# Mutating a helical minibinder against ribosomal protein uL23

The starting design was a 94-residue minibinder with three helices, modelled against large ribosomal subunit protein uL23 from Burkholderia cenocepacia.

Target sequence: MSEIRKNDHRLMQVLLAPVISEKATLVADKNEQVVFEVAPDATKQEVKAAVELLFKVEVDSVNVLVQKGKQKRFGRSMGRRKDVKKAYVCLKPGQEINFEAEAK

Starting binder: FEELYALIREAQTYLIWIIIKVVRYPDDEDLRRRFRRFRREYERLKREFRRIRRMPESEESRRLRRRLRRELRRLIREMKRVRAEVLAMEAAHQ

In silico complex, binder last:
Amino acid sequence: MSEIRKNDHRLMQVLLAPVISEKATLVADKNEQVVFEVAPDATKQEVKAAVELLFKVEVDSVNVLVQKGKQKRFGRSMGRRKDVKKAYVCLKPGQEINFEAEAK
Amino acid sequence: FEELYALIREAQTYLIWIIIKVVRYPDDEDLRRRFRRFRREYERLKREFRRIRRMPESEESRRLRRRLRRELRRLIREMKRVRAEVLAMEAAHQ
Repeated sequence: MSEIRKNDHRLMQVLLAPVISEKATLVADKNEQVVFEVAPDATKQEVKAAVELLFKVEVDSVNVLVQKGKQKRFGRSMGRRKDVKKAYVCLKPGQEINFEAEAK
Repeated sequence: FEELYALIREAQTYLIWIIIKVVRYPDDEDLRRRFRRFRREYERLKREFRRIRRMPESEESRRLRRRLRRELRRLIREMKRVRAEVLAMEAAHQ
């Protein structure tokens, strides 16, 4: 049985990027949480499946929210950013992101 | 301690970014090879962090912490460079 099957094409499109922020890196005691930017139509179930498939970990919970585009100052001007869907993925205790599963 | 942990988290984040691209571009053997090298280095540095954390405070442990800090920053810098290369490649293909 293939490890990547009928829904795997979709699951490869669910995770867009990890969220890189100073606040996420400063939370010292919450090392089982990873934040992803995800496709706008991604569901909790899809995010869970994609993370478990890609990183071979058990996911405890997924919280999804849409970050609305805010007005943002660019020097003396104002603009509006696009909405971003984020997923806060909590791994089961003792689990770590595993990169060994990528090998063929 | 907290500084090193933050660097480990940052390194992990860039490694996650890179593996997402490795999966997206499965025919890019060079990218996959770079990812595997970064992964090995990251795991080595993480083991070193755990070892140093168990050491009693000493001049030796402080020296090892400073070395680990430099190595983590170097790894992060290298992964950032690869990220920039991938983003440039993507822009050229539109």

Helix 1 lay across a mostly hydrophobic target surface that included P18, F36, F55, I97 and F99, while helix 2 met the target loop around E96 and F99. All structures and outcomes here were computed, with the predicted interface deciding each comparison; nothing was measured.

## 1. R9A/Q12F/I20M

Binder R9 had no steady contact, Q12 touched target I97, and I20 touched target A17. With these mutations, the binder was predicted to bind far less readily. No reliable pose emerged, so the responsible mutation could not be identified.

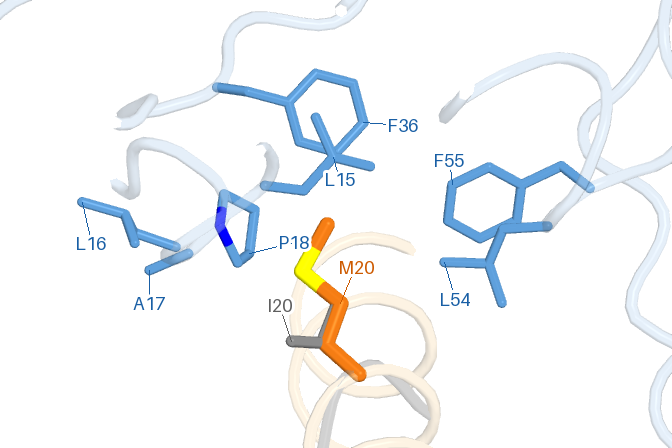
I20M overlaid on the earlier pose near target A17, F36 and F55, with the old side chain gray, the new one orange and target residues blue. These views use one predicted model apiece and draw its polar contacts as dashes; some don't hold up in repeat predictions, and the text doesn't count them.

## 2. T13S/L15F/R50K

Binder T13 rested on target P18 and I20, L15 on target F99, and R50 had no regular partner. Predicted binding went sharply down, and the binder could not be placed confidently. Phenylalanine may have crowded F99, though it was not tested alone.

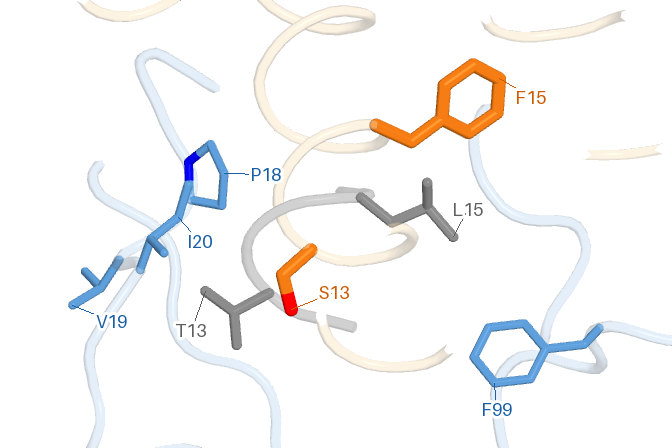
T13S and L15F with target P18, I20 and F99.

## 3. R9K/I19A/K46V

Binder R9 lacked a steady partner, I19 touched target L54, F55, F99 and E102, and K46 formed a salt bridge with target E96. The model made this an inferior binder, with an uncertain pose. Valine cannot form that bridge, which was one possible cause.

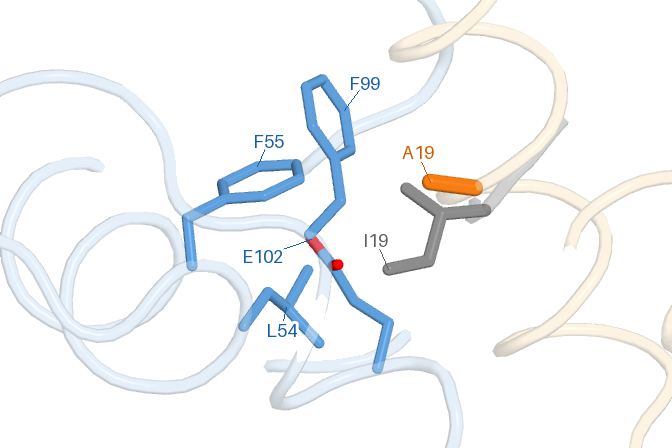
I19A with target L54, F55, F99 and E102.

## 4. I16M

Binder I16 sat among target P18, F36, F55, I97 and F99. The mutant was predicted to bind more readily and became the best design so far. Methionine reached target V34 in place of F36, and binder Y42 met target F99. A flexible, unbranched chain probably fitted this hollow better.

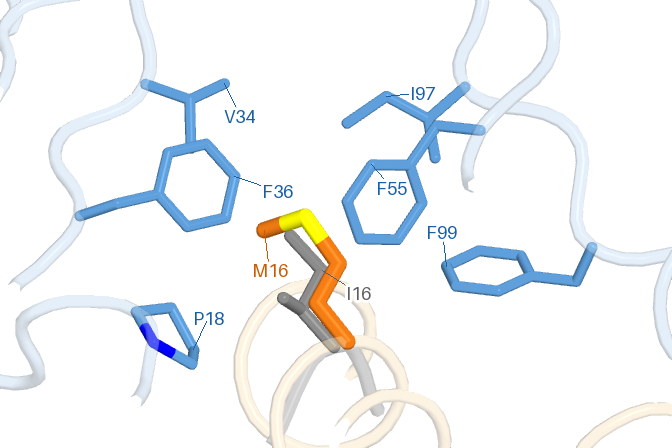
I16M among target P18, V34, F36, F55, I97 and F99.

## 5. L15Y/R39W/R83K

Binder L15 and R39 both touched target F99, R39 also hydrogen bonding to its backbone; R83, on helix 3, touched target I20. Computed binding fell steeply, leaving no trustworthy pose. Bulky rings may have overfilled the space around F99.

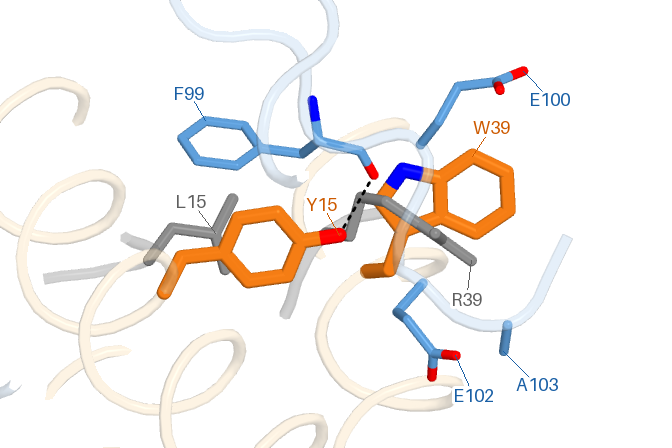
R39W and L15Y near target F99, E100 and E102.

## 6. I19P/R83K

Binder I19 lay against the target's L54/F55/F99 patch, and R83 against target I20. This design was predicted to be a far poorer binder and found no convincing pose. Proline lacks a backbone NH and likely disrupted helix 1.

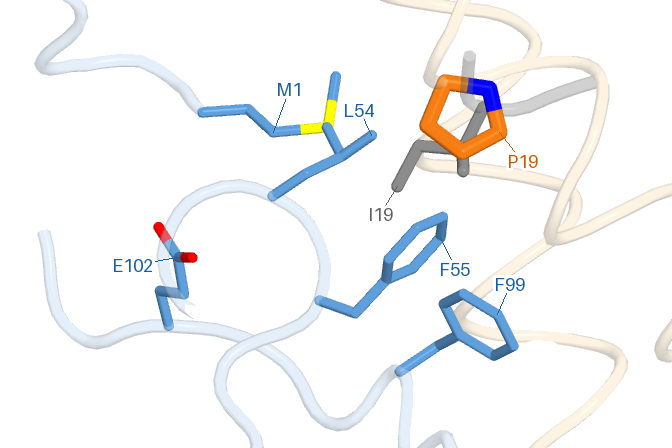
I19P near target L54, F55 and F99.

## 7. A6G/Y14R/R24K

Binder A6 had no steady contact, Y14 leaned on target I20, and R24 grazed target L16. The binder was expected to bind about as before, and the mutations were not kept. R14 still touched target I20, presumably through its aliphatic stem, while G6 and K24 had no lasting partners.

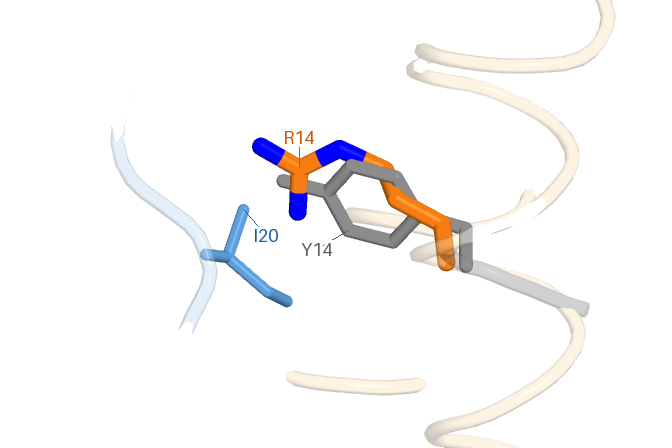
Y14R beside target I20.

## 8. L15V/M16L/F35L

Binder L15 and F35 flanked target F99, and M16 filled the adjoining hollow. Predicted binding dropped a long way. V15 kept F99, but L16 missed target V34 and L35 lost steady contact. Binder Q12 and I19 also lost target I97 and L54, respectively. Despite new contacts from binder E43, the shorter side chains apparently loosened the core.

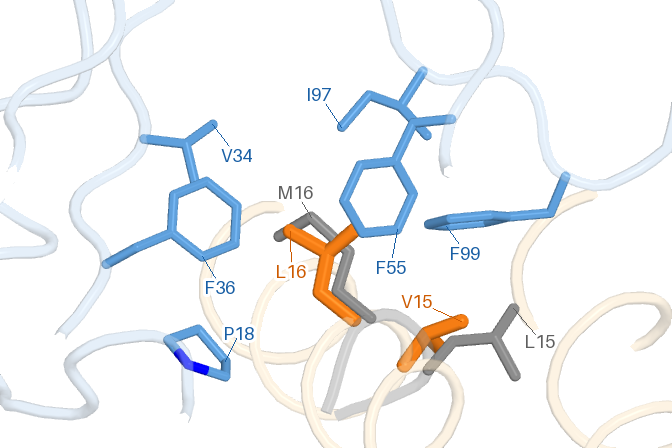
M16L and L15V with target V34, F55, I97 and F99.

## 9. E3Y/R24H/E43Y

Binder E3 had no regular partner, R24 brushed target L16, and E43 sat near the like-charged target E100. The result was a superior binder in the model, and all three mutations were carried forward. H24 hydrogen bonded to the backbone of target M12 and L15. Y43 lay against target F99 and bonded to its backbone, while Y3 made no steady contact. The new bonds and the relief of repulsion plausibly both helped.

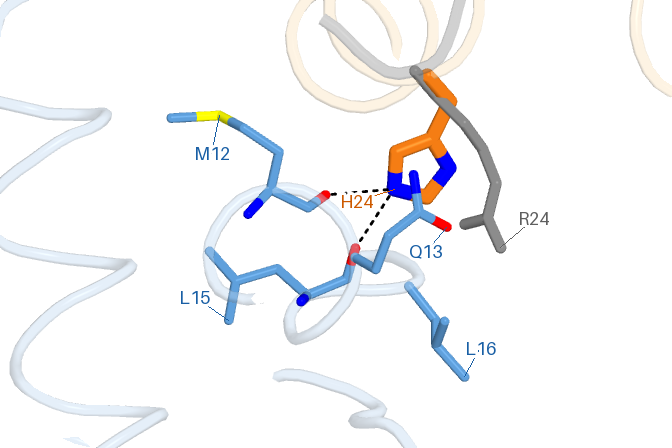
R24H with target M12, Q13, L15 and L16.

## 10. R39V/Y43L/K46E

Binder R39 and Y43 gripped target F99 and its backbone, and K46 paired with target E96. The mutant was predicted to bind much less readily, with no dependable pose. Valine and leucine side chains cannot hydrogen bond, and glutamate would likely repel E96.

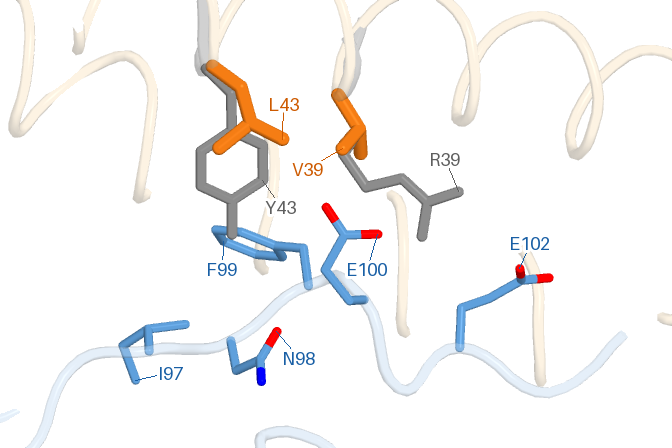
R39V and Y43L overlaid on the earlier pose near target F99, E100 and E102.

## 11. M16F/R83V

Binder M16 occupied the hollow, now touching target F36 too, and R83 touched target I20. Modelled binding declined sharply, and the placement became uncertain. A rigid ring may not have suited the hollow, although R83V clouded the comparison.

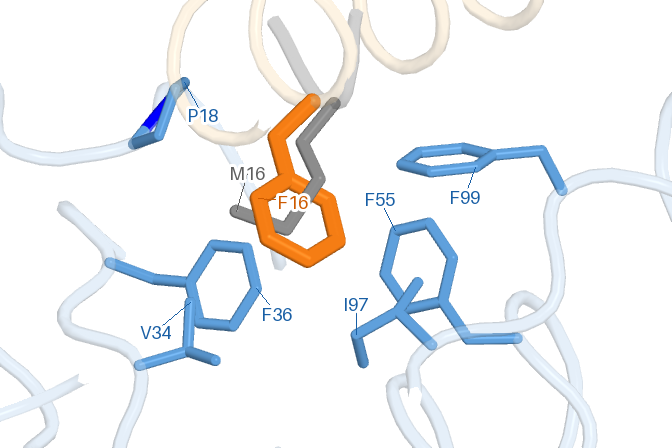
M16F among target V34, F36, F55 and F99.

## 12. R9I/I19A

Binder R9 by now formed a salt bridge with target D29, and I19 still covered target L54, F55, F99 and E102. The prediction was a roughly equivalent binder, which was not kept. I9 met target T25, A19 only skimmed target F55 and F99, and binder T13 lost target I20. Either I9 compensated, or I19A was not the main problem in design 3.

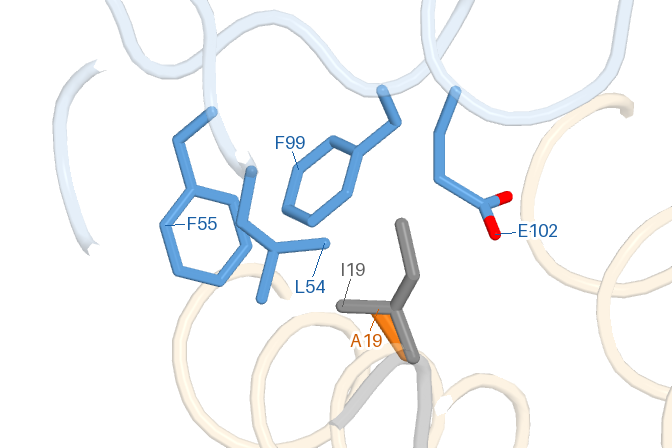
I19A beside target L54, F55, F99 and E102.

## 13. F35L

Binder F35 rested on target F99 and E102. With leucine there, the binder was expected to bind less readily. L35 left F99 and barely reached E102; binder W17 lost target A17, and H24 its bond to target M12. A new bridge from binder R9 to target E32 did not make up for this. The ring's reach seemed to matter, as design 8 also suggested.

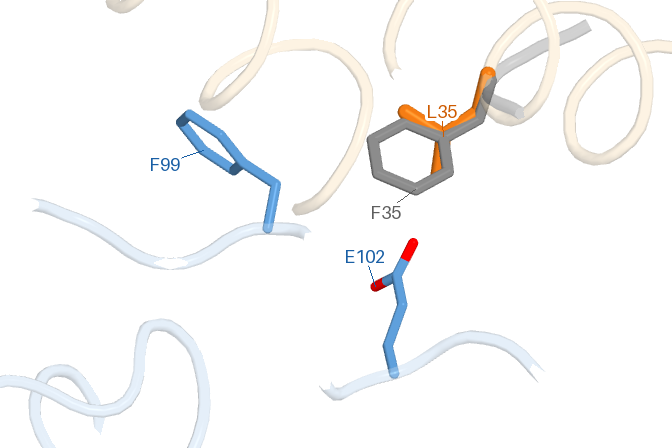
F35L with target F99 and E102.

## 14. E10L/W17Y

Binder E10 had no steady contact, while W17 covered target A17, P18 and I20. Predicted binding rose, and both mutations were kept. Y17 preserved those contacts, and L10 settled against target E22 and T25. Binder A6, R9 and Y14 engaged target L26, N31 and E22, respectively, though M16 lost target P18. Removing an acid near E22 may have let this end of helix 1 sit closer.

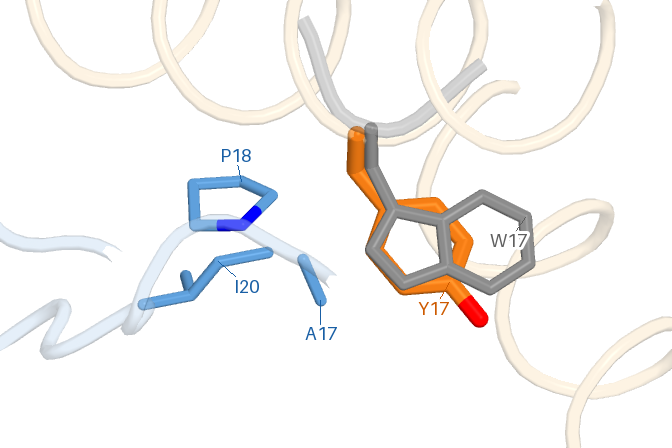
W17Y with target A17, P18 and I20.

## 15. E2P/T13L

Binder E2 had no lasting partner, and T13 touched target P18 and I20. The model rated this a superior binder, making it the best design so far. L13 kept only target I20, which binder Y17 and R83 lost, while P2 stayed free. Binder R9 gained target T25 and a hydrogen bond to the target Q33 backbone. These mixed changes did not clearly explain the gain, though leucine favors helices and proline is tolerated at their start.

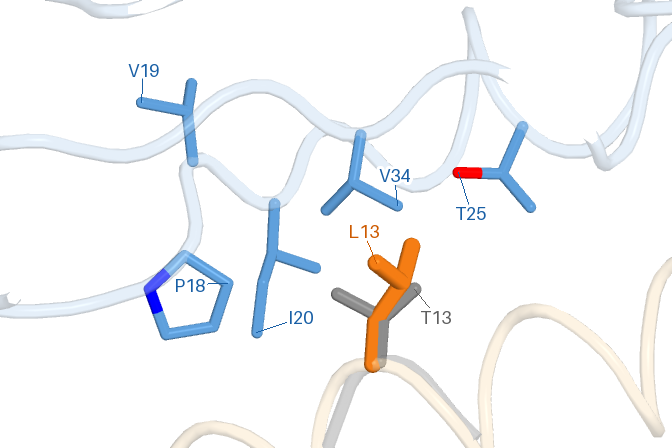
T13L near target P18, I20, T25 and V34.

## 16. A6K/Y17E

Binder A6 touched target L26, and Y17 touched target A17 and P18. Computed binding was about as before, so neither mutation was kept. Those contacts survived, and K6 added hydrogen bonds to the backbone of target L26 and A28. Binder K21 lost its bond to target L16, perhaps offsetting the gains.

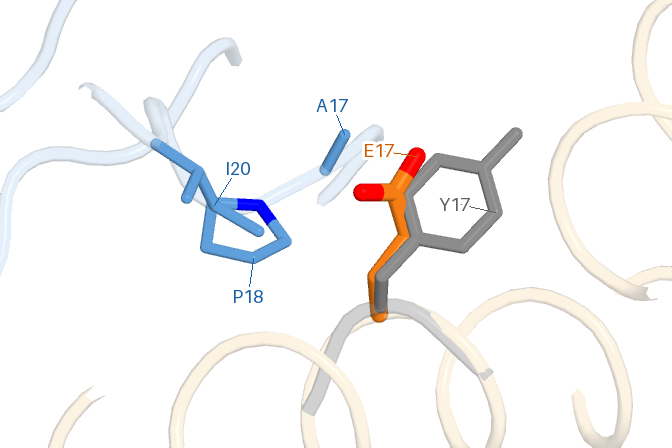
Y17E with target A17, P18 and I20.

## 17. L13K/V23E

Binder L13 rested on target I20, and V23 on target M12. Predicted binding moved in neither direction, and the pair was dropped. K13 kept target I20, hydrogen bonded to target T25 and formed a salt bridge with target D29. E23 touched target M12 and L54 but approached target E102, so repulsion may have cancelled the benefit.

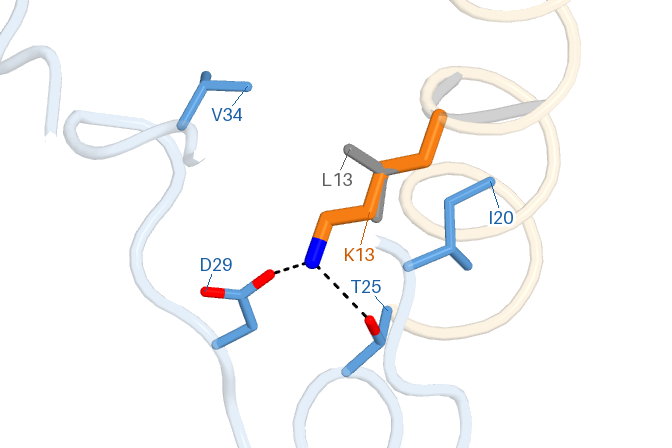
L13K with target I20, T25 and D29.

## 18. A6L/M16F

Binder A6 touched target L26, and M16 touched target V34, F36, F55, I97 and F99. This was a far inferior binder in the prediction. L6 added target T25 and F16 added target P18, but binder R9, Y14 and I20 lost their links to target N31, E22 and F55, respectively. The ring may have nudged helix 1 out of place, consistent with design 11, though M16F was never tested alone.

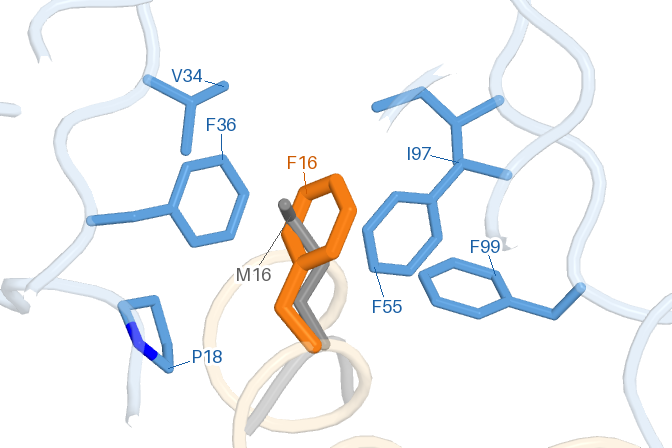
M16F with target P18, V34, F36, F55, I97 and F99.

## What this target wants

The best overall was design 15, carrying E2P/E3Y/E10L/T13L/I16M/W17Y/R24H/E43Y. It had a confidently modelled interface and was predicted to bind far better than the start.

Final binder: FPYLYALIRLAQLYLMYIIIKVVHYPDDEDLRRRFRRFRREYYRLKREFRRIRRMPESEESRRLRRRLRRELRRLIREMKRVRAEVLAMEAAHQ

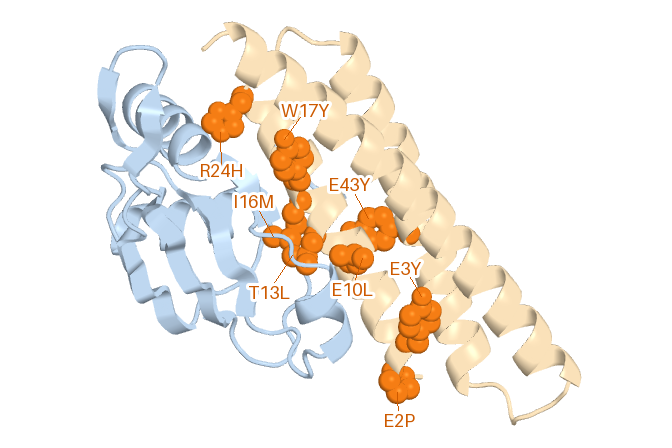
The final complex, with the target pale blue, the binder pale orange and side chains that differ from the start as orange spheres.

The predictions favored flexible methionine at binder position 16, in the hollow lined by target V34, F36, F55, I97 and F99. Around target F99, they favored binder L15 and aromatic F35, with R39 and Y43 hydrogen bonding to the backbone and K46 pairing with target E96. Along helix 1, the preferred designs had leucine at 10 and 13, nonpolar I20 against the target's L15–A17 stretch, and histidine at 24 bonding to backbone. Binder positions 14 and 17 appeared more tolerant. Only I16M and F35L were tested singly, so the other preferences are less certain.

The predictions argued against shrinking binder F35 and, more tentatively, against phenylalanine at 16, proline in the middle of helix 1, stripping the polar groups from 39, 43 and 46, and placing acids near the target's E96, E100 and E102.